# Mutational analysis of a minibinder against a GIY-YIG domain-containing protein

The target is a GIY-YIG domain-containing protein from Hyphomonadaceae.

Target sequence: MRDAGPAIWIYMLRCSNGAYYTGTYRGADVTVRVYEHNTRKFADSYTGRYLPVELAWCAASESIIDAVAFERQIKGWSRAKKDALIRGDYDALPALSRNRQQRNTSS

Starting binder sequence: HLSVEEFTDEFMRDIFAELAGSKAFLKKQGKAEKRAKRFFKKHAKRVDPEDPEQLENFLIDLLRAALDKVPIRPRSKGTLAGRALLADDDDLQ

Structure prediction before any mutation:
Amino acid sequence: MRDAGPAIWIYMLRCSNGAYYTGTYRGADVTVRVYEHNTRKFADSYTGRYLPVELAWCAASESIIDAVAFERQIKGWSRAKKDALIRGDYDALPALSRNRQQRNTSS
Amino acid sequence: HLSVEEFTDEFMRDIFAELAGSKAFLKKQGKAEKRAKRFFKKHAKRVDPEDPEQLENFLIDLLRAALDKVPIRPRSKGTLAGRALLADDDDLQ
């Protein structure tokens, strides 16, 4: 195993049904993984049912634990938070999270 | 010269040792191990251990499966990914 140069990619795909799929990829070029999805290398996965897919967002990490941790958090985000991430509106993310948590029961 | 199983065992040992500082992880380590074994059984046959890209991506996917229901936080707070995670408070509850 070598460092392969580039980082571990966290990526989000837009599937043909409009759904988002999140994943990770270690390699020089994350678009290789997009091509693999589109050529049915993962025909049994969710993306295989809703081809073609396109890359909606990606980021690189040098830590596998960090990449998996972040990918997992993004997977669980609401559609509004995923859309904010895709458009680069990082300042919106705290407000979108607080709408669900800021509950005042006065009990 | 290592088999896919041997690489997997070494990888999981290293990762779990790094996560051992988290009590939340330690409580779920047994379940993470079961999930990793299940993923291995289902997917390892397609992996060529002589192809580092296949092997490394298999190990990442195995880790994703193992940690599916385990709360973890990134250790690097200076990355873009780390910054976004700090903005999402739901994972701390």

All structures and outcomes described here are computed predictions, and no binding has been measured.

## 1. L63→F + R75→H

In the starting binder, the first template, L63 on helix 3 rests against target V68, while the backbone of loop residue R75 hydrogen-bonds to target D66. The model suggests that the pair leaves affinity lower than before, and the template is unchanged.

F63 reaches target I64, I65 and V68, and H75 keeps the backbone bond. Binder R64 gains a hydrogen bond to target T24, but binder N57 loses contact with target Y25. The larger ring may fit poorly, although neither mutation is tested alone.

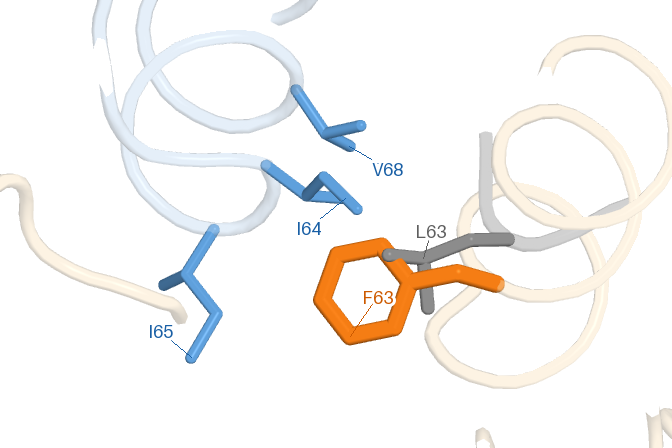
L63→F beside target I64, I65 and V68, with the old side chain gray, the new one orange and target residues blue. These views use one predicted model apiece and draw its polar contacts as dashes; the text goes by what most predictions agree on, which may be fewer bonds.

## 2. I15→V

Binder I15, on helix 1, touches target I65. Once I15→V is made, the binder is expected to grip about as tightly as the template, which is retained.

V15 still meets target I65, as binder L63 now does, while binder R64 loses contact with target V68. A slightly smaller branched hydrophobic side chain appears sufficient here.

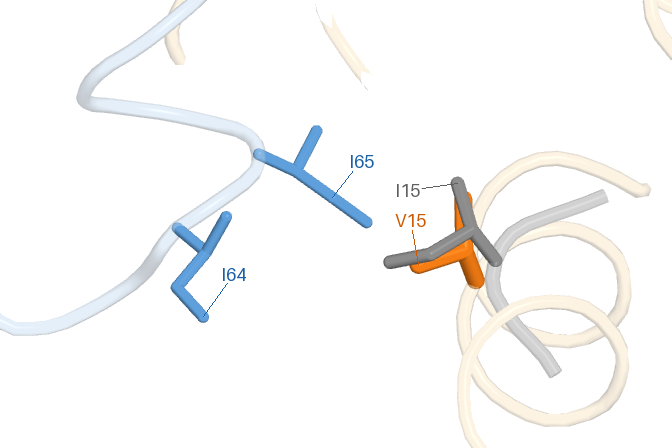
I15→V with target I64 and I65.

## 3. R64→W

Binder R64, on helix 3, lies against target G23, T24 and V68 and forms a salt bridge with target E71, near the target's positively charged K75. With R64→W introduced, predicted affinity falls sharply, and the mutation is dropped.

The model cannot place this candidate reliably. Tryptophan cannot form the salt bridge, and its rigid ring probably fits badly in a space occupied by flexible arginine.

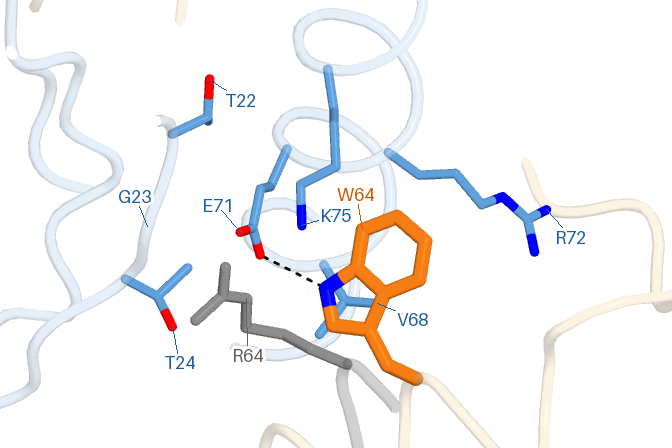
R64→W among target T22, G23, T24, V68, E71, R72 and K75.

## 4. R75→Y + R83→E

Binder R75 bonds through its backbone to target D66, and binder R83, on helix 4, leans on target Y90. The variant is predicted to bind about as strongly as the template and is not adopted.

The binder shifts on the target. Y75 contacts target F70 instead of bonding to D66, and E83 has no stable partner. The new aromatic contact may offset the losses.

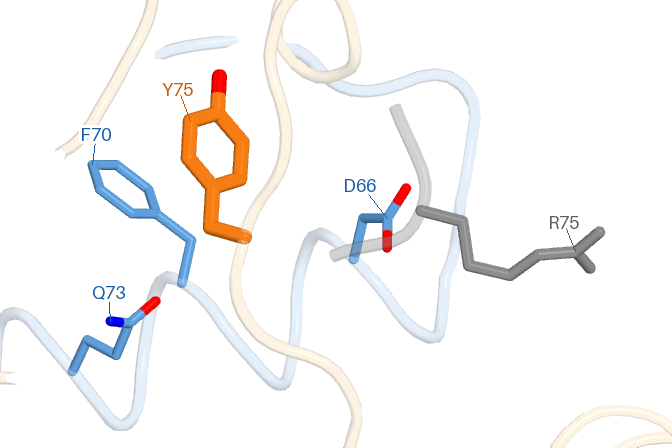
R75→Y with target D66, F70 and Q73, the old binder superimposed on the new pose.

## 5. K69→L

Binder K69, in the loop after helix 3, only grazes target R72. The model suggests that K69→L lowers affinity, so the template stands.

No dependable binding geometry emerges. The marginal contact made by the lysine does not explain the loss.

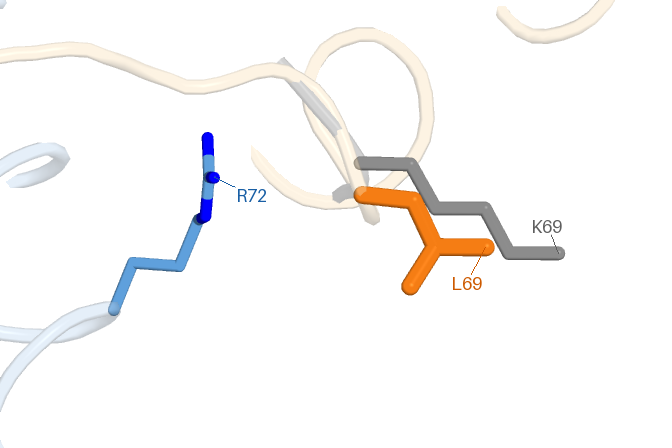
K69→L near target R72, the variant superimposed on the earlier design's pose.

## 6. E53→S

Binder E53, on helix 3, hydrogen-bonds to target Y25. Once E53→S is made, the predicted grip is about as tight as the template's, and E53 stays.

In a shifted pose, S53 hydrogen-bonds to target E36 and binder N57 to target R33, while binder L63 reaches target I64. Binder E56 loses its salt bridge with target R26, and N57 loses its contact with target Y25 and its bond to the R26 backbone. One polar network seems to substitute for another.

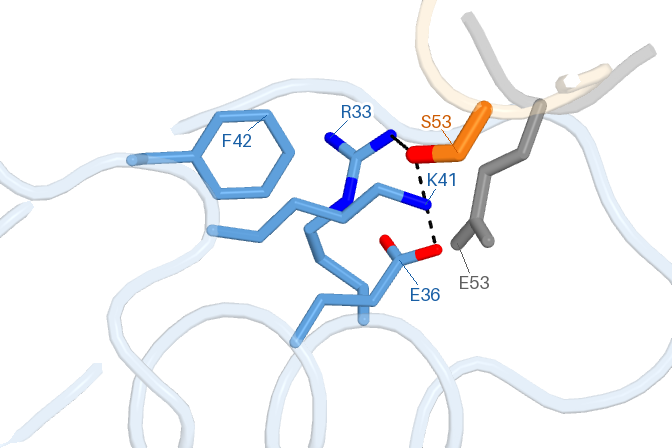
E53→S with target R33, E36, K41 and F42, the old binder superimposed on the new pose.

## 7. F11→R

Binder F11, on helix 1, sits against target I64. With F11→R introduced, predicted affinity rises, and this candidate becomes the template.

R11 lies near target R26, a pairing of like charges that is unlikely to help. However, binder I15, L59 and L63 all gain contact with target I64. Removing the bulky ring may let these aliphatic side chains close around it.

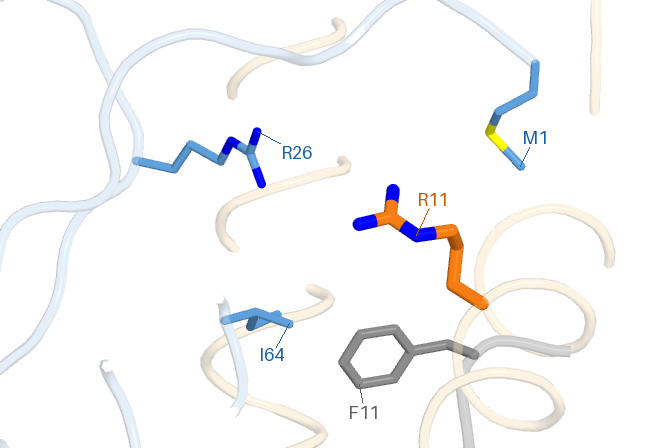
F11→R with target M1, R26 and I64.

## 8. I60→E

Binder I60, on helix 3, contacts target R26 and I64. The I60→E variant is expected to bind far less strongly and is discarded.

Its position on the target is uncertain. Although glutamate could in principle pair with target R26, burying a charge beside hydrophobic I64 likely costs much more than such a pairing returns.

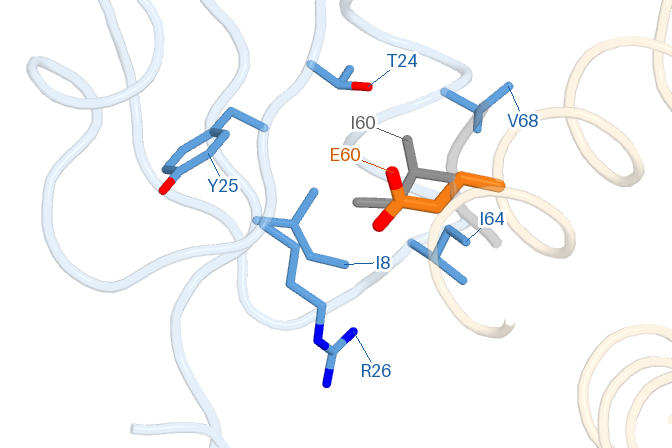
I60→E among target I8, T24, Y25, R26, I64 and V68.

## 9. G82→Q

Binder G82, on helix 4, makes no consistent contact with the target. The model suggests that G82→Q leaves affinity higher than before, and it joins F11→R in the template.

Q82 has no stable partner either. The pose changes, separating binder P74 from target D66 and binder L85 from target F70. These contacts do not explain the gain; glutamine may stabilize the helix better than flexible glycine.

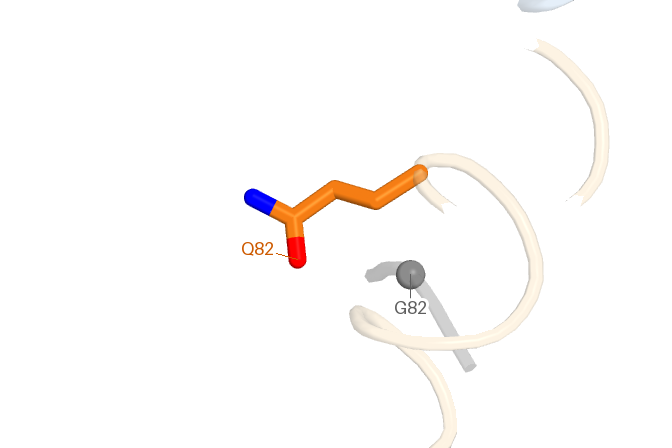
G82→Q, the old binder superimposed on the new pose, with no target residue near enough to draw.

## 10. L80→A

In the current template, L80 on helix 4 touches target F70. Once L80→A is made, the binder is predicted to hold the target about as tightly, and the mutation is not kept.

The binder repositions, and A80 makes no lasting target contact. The leucine's packing therefore seems dispensable.

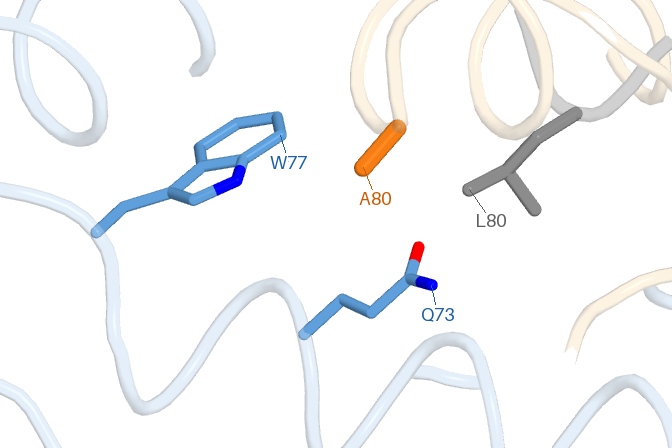
L80→A with target Q73 and W77, the old binder superimposed on the new pose.

## 11. I72→L + S76→N

In the binder's loop, I72 rests on target V68, A69 and R72, while S76 has no regular partner in this template. With both mutations introduced, computed affinity falls, and neither is carried forward.

In an altered pose, L72 keeps target A69 and R72, but both it and binder L63 lose target V68. N76 hydrogen-bonds to target E62 and, through its backbone, to target D66. Binder P74 regains target D66, binder L80 trades target F70 for Y90, and binder Q82 bonds to the backbone of target A60. The added polar bonds may not repay the lost packing, though the mutations' effects cannot be separated.

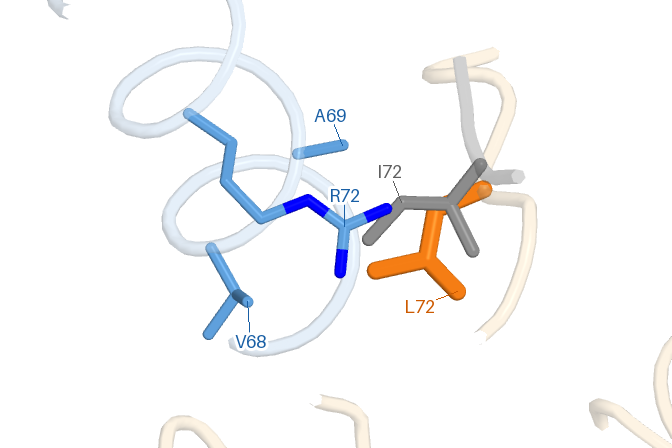
I72→L with target V68, A69 and R72.

## 12. E10→L + L62→I

Neither binder E10, on helix 1, nor L62, on helix 3, touches the target consistently. The double variant is predicted to bind more strongly, and both mutations enter the template.

Neither new side chain engages the target, but the pose shifts, and binder D88 regains a salt bridge with target K81 and a hydrogen bond to target S97. The benefit is presumably indirect, perhaps through packing of the binder's helices, and cannot be assigned to either mutation.

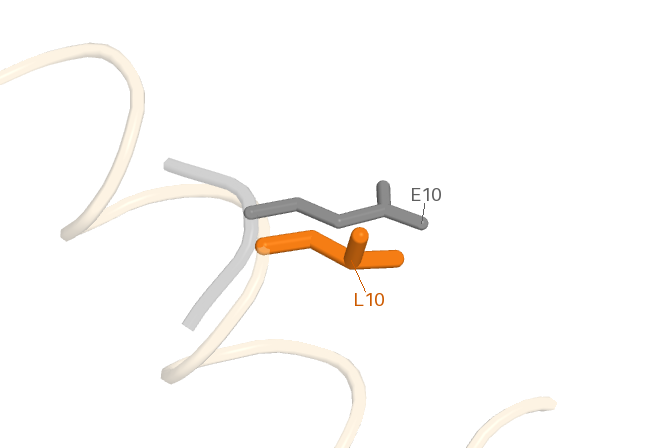
E10→L, with no target residue near enough to draw.

## 13. F7→Q

Binder F7, on helix 1, has no persistent target contact. The model suggests that F7→Q leaves affinity about where it was, so the template is retained.

Q7 likewise finds no partner. Binder L59 loses contact with target I64, apparently at little cost, perhaps because other side chains still cover that residue.

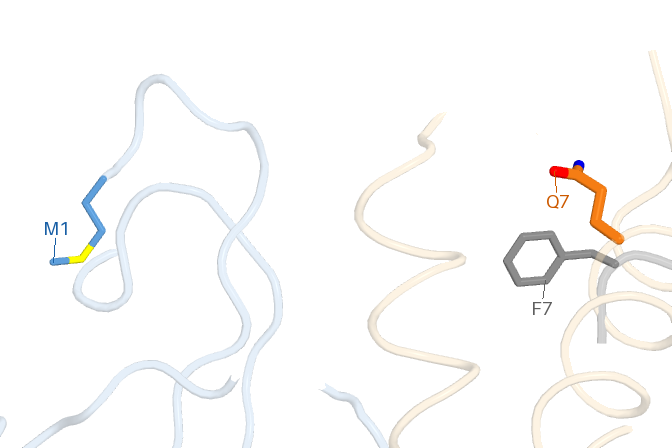
F7→Q near target M1.

## 14. L19→H

Binder L19, on helix 1, lies against target I65. Once L19→H is made, the binder is expected to grip more loosely than the template, and L19 stays.

H19 still touches target I65, a contact that binder E18 loses and binder L67 gains. Binder I60 also reaches target Y25. The more polar histidine is probably a poorer partner for isoleucine, even though contact persists.

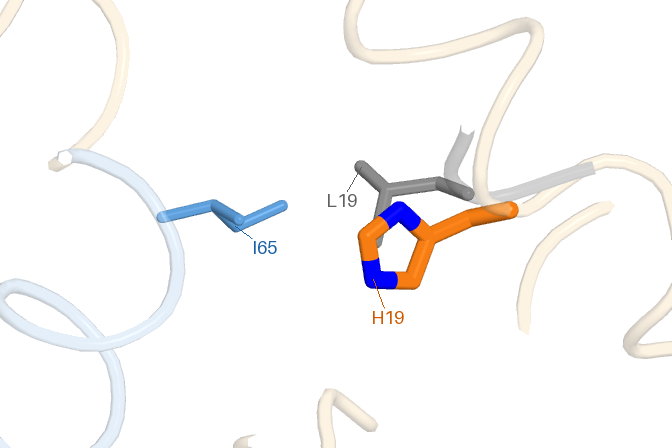
L19→H beside target I65.

## 15. L63→N + K69→Y

Binder L63 now spans target I64, I65 and V68, while binder K69 merely brushes target R72. With the pair introduced, modelled affinity falls steeply, and the template is unchanged.

The model finds no convincing arrangement for the complex. Polar asparagine plausibly suits this hydrophobic patch poorly, but K69→L alone also lowers predicted affinity, so either mutation could contribute.

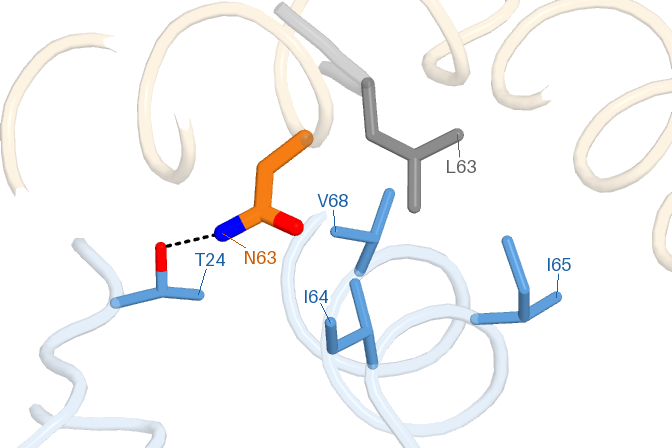
L63→N with target T24, I64, I65 and V68.

## 16. I72→L + Q82→S

Binder I72 contacts target A69 and R72 in this template, and binder Q82 has no settled partner. The variant is expected to bind about as strongly and is not adopted.

L72 keeps both contacts and adds target V68, while S82 touches target F70. Leucine thus seems tolerable at position 72. This hints that S76→N contributes to the loss in candidate 11, although the templates and accompanying mutations differ.

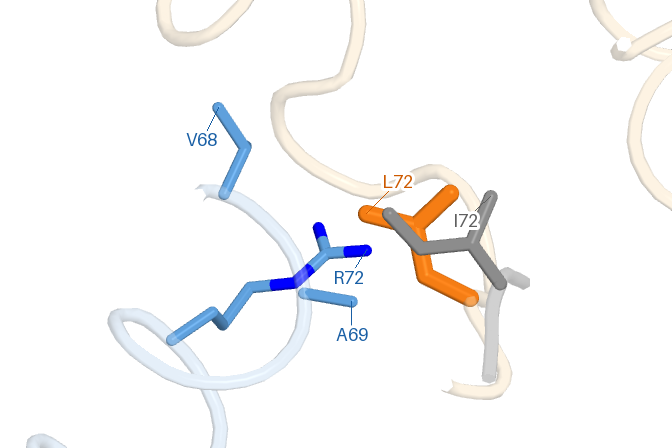
I72→L beside target V68, A69 and R72.

## Final design and interface preferences

The best design is candidate 12, carrying E10→L + F11→R + L62→I + G82→Q. It is predicted to bind far better than the starting binder, and its interface is modelled with confidence.

Final binder sequence: HLSVEEFTDLRMRDIFAELAGSKAFLKKQGKAEKRAKRFFKKHAKRVDPEDPEQLENFLIDILRAALDKVPIRPRSKGTLAQRALLADDDDLQ

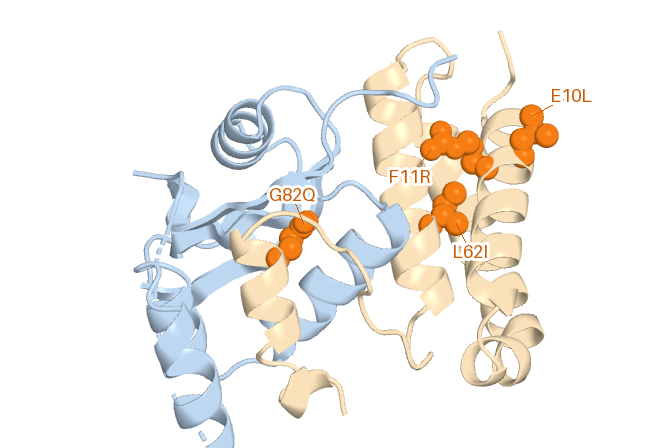
The final complex, with the target pale blue, the binder pale orange and side chains that differ from the start as orange spheres.

The predictions favor aliphatic cover for target I64, I65 and V68, supplied by binder I15, L19, L59, I60 and L63, with valine tolerated at position 15. At binder position 11, arginine is preferred to phenylalanine, possibly because it leaves room for that packing. Beside this patch, the model favors binder R64 paired with target E71. The polar contacts of binder E53, E56 and N57 with target Y25 and R26 appear more exchangeable.

Further along, the backbones of binder L67 and V70 bond to target R72, and those of binder R75 and S76 to target D66. Nonpolar binder I72 and P74 cover target A69. Acidic binder D88 and D91 pair with target K81, and D91 also with target R100, although neither aspartate is tested by mutation. Positions outside the interface matter too, with Q82 and the L10 and I62 pair favored in the binder.

The predictions argue against glutamate at binder position 60, tryptophan at 64, histidine at 19 and leucine at 69. Less certainly, because they appear only in paired mutations, phenylalanine or asparagine at 63 and asparagine at 76 are also disfavored.